Shaping a nanobody against the helical face of ParE

The nanobody covered a mostly helical surface of the bacterial plasmid stabilization protein ParE, along with a short strand near its N terminus. Hydrophobic side chains there lay among charged and polar ones. All structures and affinity changes described here were computed, and none was measured.

Target sequence: MARYWLSAAAQADIIDILARTQERFGVDARHRYEALIVAAIRDIAENPIRPGAPERPELGAGTRSWHLRHSRDRARTDTGTVRRPRHLIVFRTNASDIVEIGRVLHDAMELARHRPTESDWS

Starting nanobody sequence: EVQLVESGGGVVQPGGSLRLSCAASGFVFSIYDMYWYRQAAGIERELIASISHRGSTNYVDSVKGRFTISRDNSENTMYLQMNSLRAEDTGLYYCATPYVLLNPNQPVWGQGTLVTVSS

Structure prediction before any mutation:
Amino acid sequence: MARYWLSAAAQADIIDILARTQERFGVDARHRYEALIVAAIRDIAENPIRPGAPERPELGAGTRSWHLRHSRDRARTDTGTVRRPRHLIVFRTNASDIVEIGRVLHDAMELARHRPTESDWS
Amino acid sequence: EVQLVESGGGVVQPGGSLRLSCAASGFVFSIYDMYWYRQAAGIERELIASISHRGSTNYVDSVKGRFTISRDNSENTMYLQMNSLRAEDTGLYYCATPYVLLNPNQPVWGQGTLVTVSS
Repeated sequence: MARYWLSAAAQADIIDILARTQERFGVDARHRYEALIVAAIRDIAENPIRPGAPERPELGAGTRSWHLRHSRDRARTDTGTVRRPRHLIVFRTNASDIVEIGRVLHDAMELARHRPTESDWS
Repeated sequence: EVQLVESGGGVVQPGGSLRLSCAASGFVFSIYDMYWYRQAAGIERELIASISHRGSTNYVDSVKGRFTISRDNSENTMYLQMNSLRAEDTGLYYCATPYVLLNPNQPVWGQGTLVTVSS
């Protein structure tokens, strides 16, 4: 069923993002951001080489990124969409064509300092 | 805690109808795809119907035209309307969801509800 796989590091990133969003902006904002992350994962899994997913060799061989803003219009909830998405997904495709999601990082981070390690991909 | 609870199973005669429910709790139901599976004695669970988070449905050929999947996001509930039931529809019926952000590599399952179609 799943055409993607979330690493433990990516799961931890997502948990932290959603907890901070809820603390700062409330449950409806957390819901909108959760819907956005899910839509982004679906978009990447559907076509991992889609426009807006540039190669990121500085983050590892075969690595790409997907900024959450590209999924905004496909991620509505009853309270609307996320106005200014601030995160991107770092991912690659394995030999079985499964999309591996390594990290979910804030777009202001120095990405090379937070790139997935080989253990993150496992 | 993420839970799925099926209900509505029972004993019916061939040609009869049943409506199954799947009550979801512990997660944001409206953003996830939902699935119905069934398992007859001695065989593996088989997917029979799906409904996407946006309401798009799919069915296996053996149930098309007889079964209808639906969802009510305000009640966090998915349904399976089963009409024109046949003996081969007998089995345990399970609902499932990919618990994407907390358990994305393993779907969440309910415990199942038994449907028996017999004369």

Numbering runs sequentially along each chain and follows no antibody scheme. Initially, the binder's CDR1 loop lay against target His31, Glu34, Ala35, Val38 and Arg42. CDR2 also reached target Arg42, while CDR3 stretched from the helices to target Trp5 and Leu6. Each round tested a variant of the incumbent, the best design so far, and compared the two.

Round 1 combined Tyr32Lys with Tyr35Phe and was expected to reduce affinity greatly. Binder Tyr32 had hydrogen-bonded to target Glu34 and rested against Val38, while binder Tyr35 had touched target Met1. Lysine might pair with glutamate, but it lacks a broad ring for packing. The variant could not be placed reliably, and neither mutation could be blamed alone.

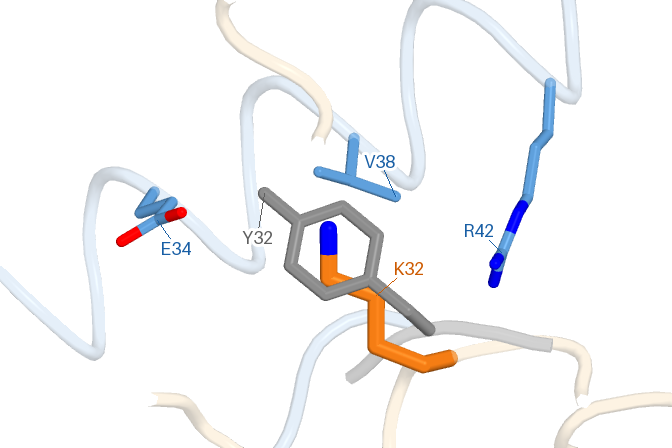
Tyr32Lys is shown near target Glu34, Val38 and Arg42, with the old side chain gray, the new one orange and target residues blue. In every panel, a dashed line is a polar contact in that particular model; only those that persist from model to model count as bonds in the text.

In round 2, Leu101His was expected to reduce affinity. The CDR3 leucine had nestled against target Ile14, Glu34 and Val38. No dependable pose emerged for histidine, whose flat, more polar ring may have fitted this patch less well in the starting design.

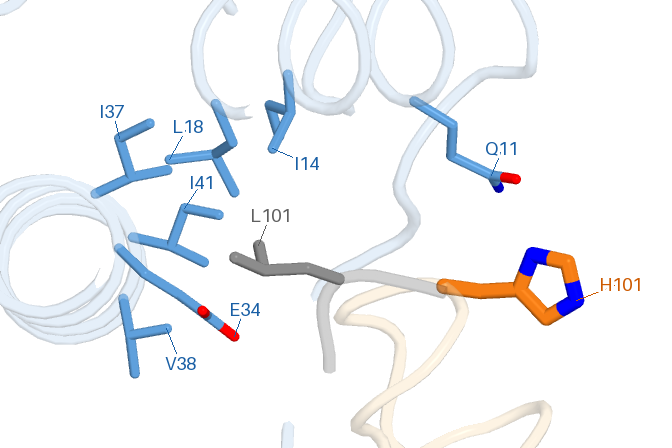
Leu101His is shown with nearby target residues, including Ile14, Glu34 and Val38.

Ile31Leu and Tyr32Glu, in round 3, were predicted to reduce affinity sharply. Binder Ile31 had packed against target Glu34 and Ala35 and made a backbone hydrogen bond to Arg42. The new arrangement was uncertain, but glutamate at binder position 32 plausibly sacrificed ring packing and repelled target Glu34.

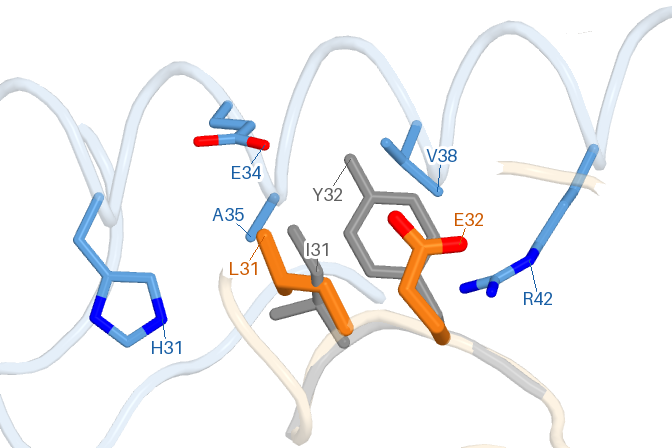
Ile31Leu and Tyr32Glu are laid onto the earlier pose beside target Glu34, Ala35, Val38 and Arg42.

Round 4 introduced Asp33Gly and Leu101Gly, with a large expected reduction in affinity. Binder Asp33 had formed a salt bridge with target Arg42. Glycine could supply neither that charge nor the leucine's packing, and it makes loops more flexible. Any of these effects might have contributed, though no trustworthy pose was available.

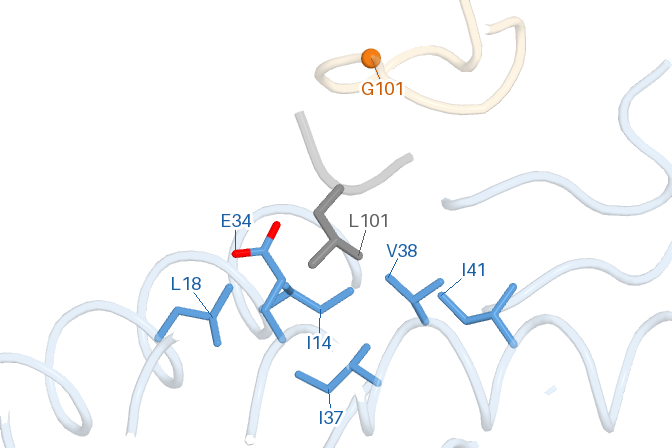
Leu101Gly is overlaid on the earlier pose near target Ile14, Glu34 and Val38.

For Ile31Tyr with Leu102Lys, in round 5, affinity was expected to stay about the same. The tyrosine kept the contacts with target Ala35 and Arg42, left Glu34, and reached Ala75 and Arg76, hydrogen-bonding to the latter's backbone. Binder Leu102 had only grazed target Gln11 and Ile15, whereas the lysine made a backbone hydrogen bond to target Tyr4. As the pose shifted, binder Asn103 engaged the target strand, but binder Tyr35 and Pro104 lost their packing. Gains and losses apparently cancelled, and the starting design remained the incumbent.

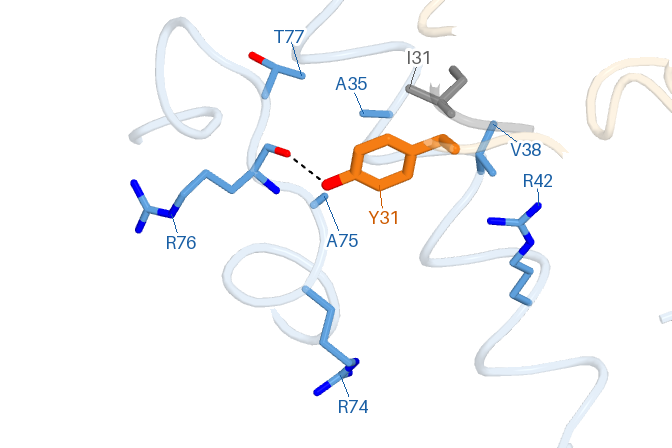
Ile31Tyr is shown with target Ala35, Arg42, Ala75 and Arg76.

Round 6 paired Ile31Trp with His53Trp and was expected to reduce affinity substantially. His53, in the binder's CDR2, had both packed against and hydrogen-bonded to target Arg42. The bulky indole rings may have crowded this region, although the variant's placement was too uncertain to tell.

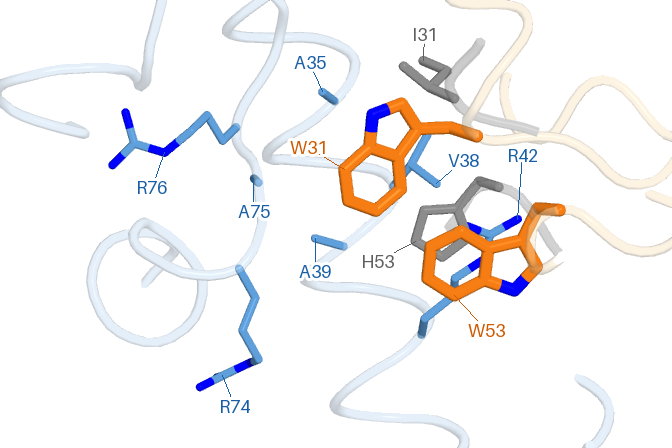
Ile31Trp and His53Trp are shown near target Ala35, Val38, Arg42 and Arg76.

Leu101Asn, tested alone in round 7, was expected to reduce affinity. No reliable complex was predicted, but a small polar amide would probably cover target Ile14 and Val38 less effectively than leucine had.

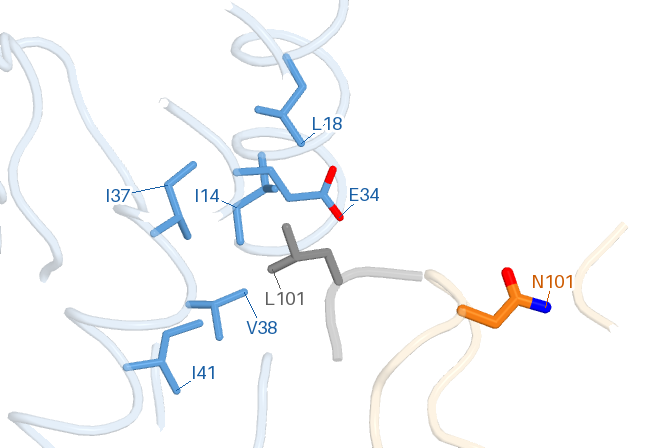
Leu101Asn is laid onto the earlier pose among target Ile14, Ile37, Val38 and Ile41.

Round 8 combined Thr57Ile with Gln106Glu and was expected to enhance affinity. Neither binder position, in CDR2 and CDR3 respectively, touched the target consistently before or after, so the contacts did not explain the gain. Both mutations entered the incumbent.

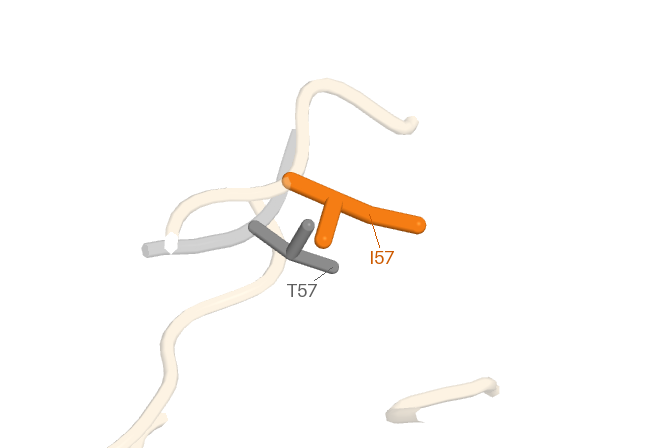
Thr57Ile is shown with no target residue close enough to draw.

In round 9, Ile31His and Leu102Val brought a steep predicted reduction in affinity. The incumbent's Ile31 had lain against target Glu34, Ala35 and Val38, while its Leu102 had merely brushed target Ile15, Leu18 and Arg30. Lost isoleucine packing was a plausible cause, but the mutations came together and yielded no convincing pose.

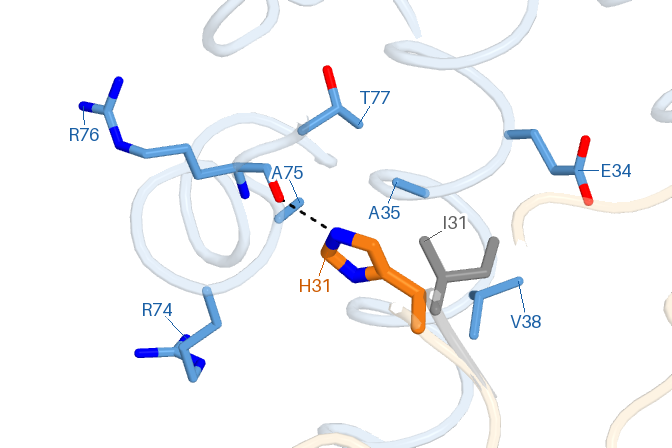
Ile31His is shown with target Glu34, Ala35, Val38 and Arg74 through Thr77.

His53Arg and Pro107Leu, in round 10, were expected to enhance affinity greatly. Binder Arg53 still packed against target Arg42, but lost the histidine's hydrogen bond and brought like charges close together. Binder position 107, in CDR3, made no lasting contact in either form. Elsewhere, target Glu34 gained a backbone hydrogen bond from binder Val28 and lost its packing with binder Ile31. Arginines can stack their flat guanidinium groups despite their charge, which may have helped here. Both mutations were carried forward.

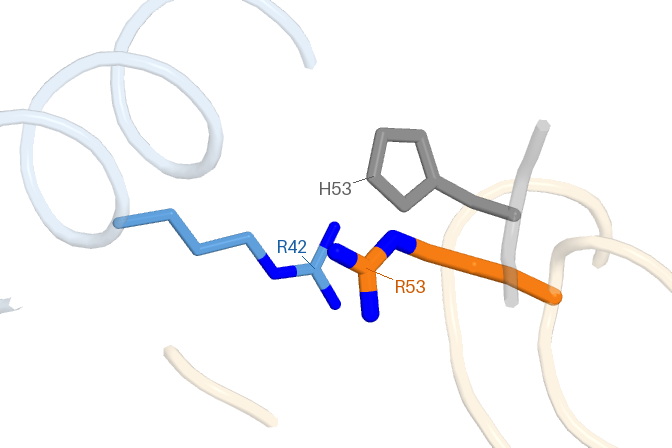
His53Arg is shown beside target Arg42.

Round 11 tested Val28Asp with Asn103Arg, which was expected to reduce affinity markedly. Binder Val28 had packed against target His31 and Glu34, so an aspartate there risked repulsion from the glutamate. Binder Asn103 had lain along target Trp5 and Leu6, hydrogen-bonding to the Leu6 backbone, a geometry the longer arginine might not reproduce. Without a credible pose, both explanations remained tentative.

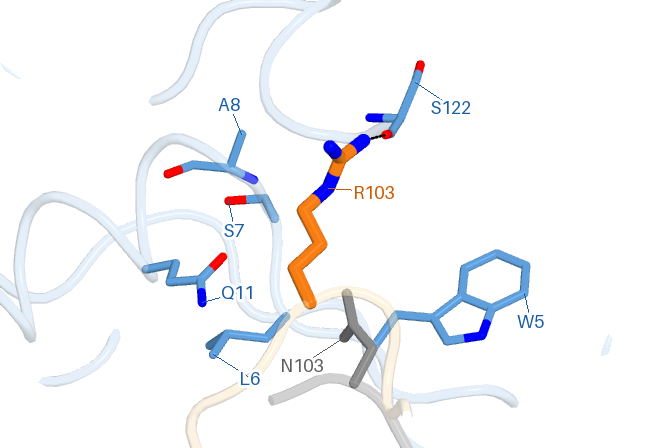
Asn103Arg is shown near target Trp5, Leu6 and Gln11.

With Arg53His alone, round 12 gave a large expected reduction in affinity. The restored histidine packed against target Arg42 without hydrogen-bonding to it. Binder Val28 lost its backbone bond to target Glu34, although binder Tyr99 gained a hydrogen bond to that residue. Because binder Leu107 stayed in place, this comparison isolated the value of Arg53, which the incumbent retained.

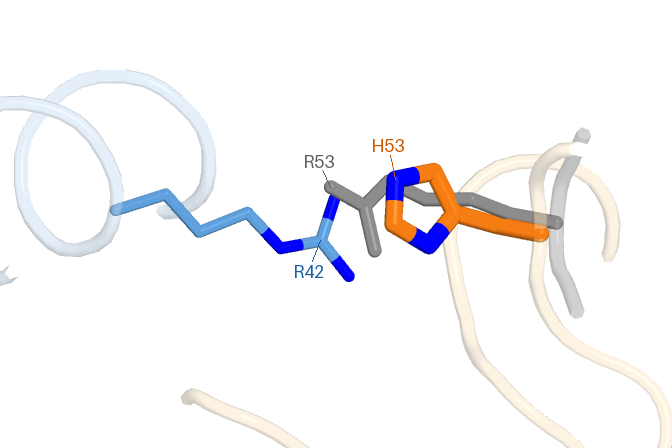
Arg53His is shown beside target Arg42.

Round 13 applied Leu101His to the current incumbent and was expected to enhance affinity. The leucine had touched target Ile14 and Val38; the histidine packed against Ile14 and Ile15 and made a backbone hydrogen bond to Gln11. Binder Val28, Tyr32 and Tyr99 gained contacts with target Thr77, Glu34 and Arg30, respectively. Meanwhile, binder Val100 and Leu102 lost backbone bonds to target Tyr4, and the valine left target Ile41. The mutation was kept. Its opposite outcome in round 2 suggested that the intervening mutations had changed how CDR3 could settle.

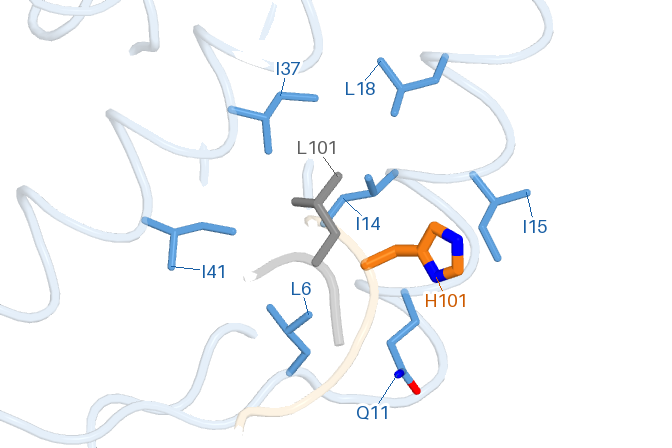
Leu101His is shown with surrounding target residues, including Gln11, Ile14 and Ile15.

Ile31Leu and Asn105Asp, in round 14, were expected to reduce affinity severely. The nanobody adopted a different pose, in which its residue 31 left target Ala35, Val38 and Arg42 for Gln11, Ile14 and Ile15. Binder Asn105 had rested on target Trp5, but the aspartate found no stable partner. Together, these modest chemical changes apparently unsettled the whole arrangement.

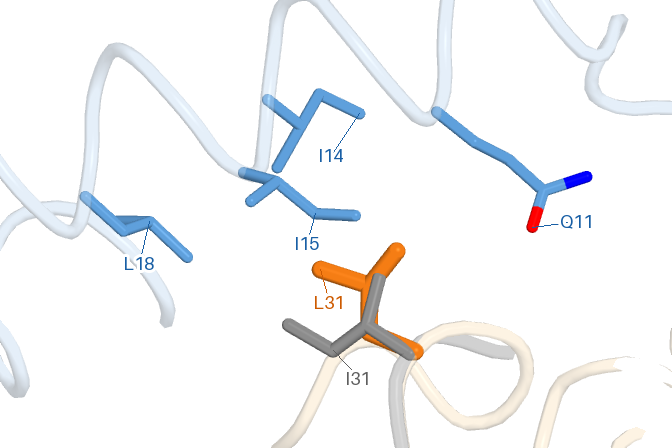
Ile31Leu is shown near target Gln11, Ile14, Ile15 and Leu18, with the old binder laid onto the new pose.

In round 15, Tyr99Met with Asn103Glu was predicted to reduce affinity greatly. Binder Tyr99 had hydrogen-bonded to target Arg30 and packed against Glu34, whereas methionine only skimmed Glu34. Binder Glu103 kept none of the asparagine's hold on target Trp5 and Leu6. The pose changed, perhaps because CDR3 had lost anchors on both helix and strand.

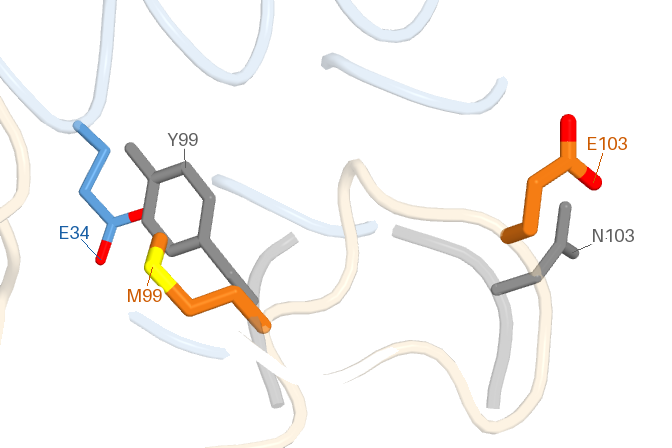
Tyr99Met and Asn103Glu are shown with target Glu34, with the old binder laid onto the new pose.

The best design overall was the incumbent from round 13, carrying His53Arg, Thr57Ile, Leu101His, Gln106Glu and Pro107Leu. Its interface was modelled with confidence, and its predicted affinity was far above that of the start.

Final nanobody sequence: EVQLVESGGGVVQPGGSLRLSCAASGFVFSIYDMYWYRQAAGIERELIASISRRGSINYVDSVKGRFTISRDNSENTMYLQMNSLRAEDTGLYYCATPYVHLNPNELVWGQGTLVTVSS

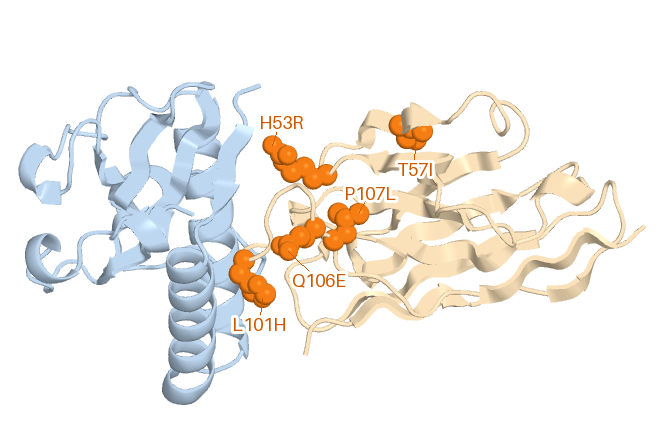
The whole final complex is shown with the target pale blue, the binder pale orange and side chains that differ from the start as orange spheres.

Against this face of ParE, the predictions most clearly favored arginine over histidine at binder position 53, beside target Arg42. They also favored keeping aliphatic Val28 and Ile31 and aromatic Tyr32 in CDR1, against the target helix bearing Glu34 and Val38, although tyrosine at 31 was tolerated alongside Leu102Lys. In CDR3, the preferred design used Tyr99 to hydrogen-bond with target Arg30, Val100 to cover hydrophobic helix surface, and the neutral amides Asn103 and Asn105 to meet the strand. These CDR1 and CDR3 preferences rested on contacts and paired mutations, so they were less certain.

At binder position 101, the predictions favored a side chain able to pack against target Ile14: leucine in the starting design, and histidine once the other retained mutations were present. They disfavored asparagine there, as well as variants with glycines at 33 and 101, tryptophans at 31 and 53, or charged residues at 28, 32, 103 or 105.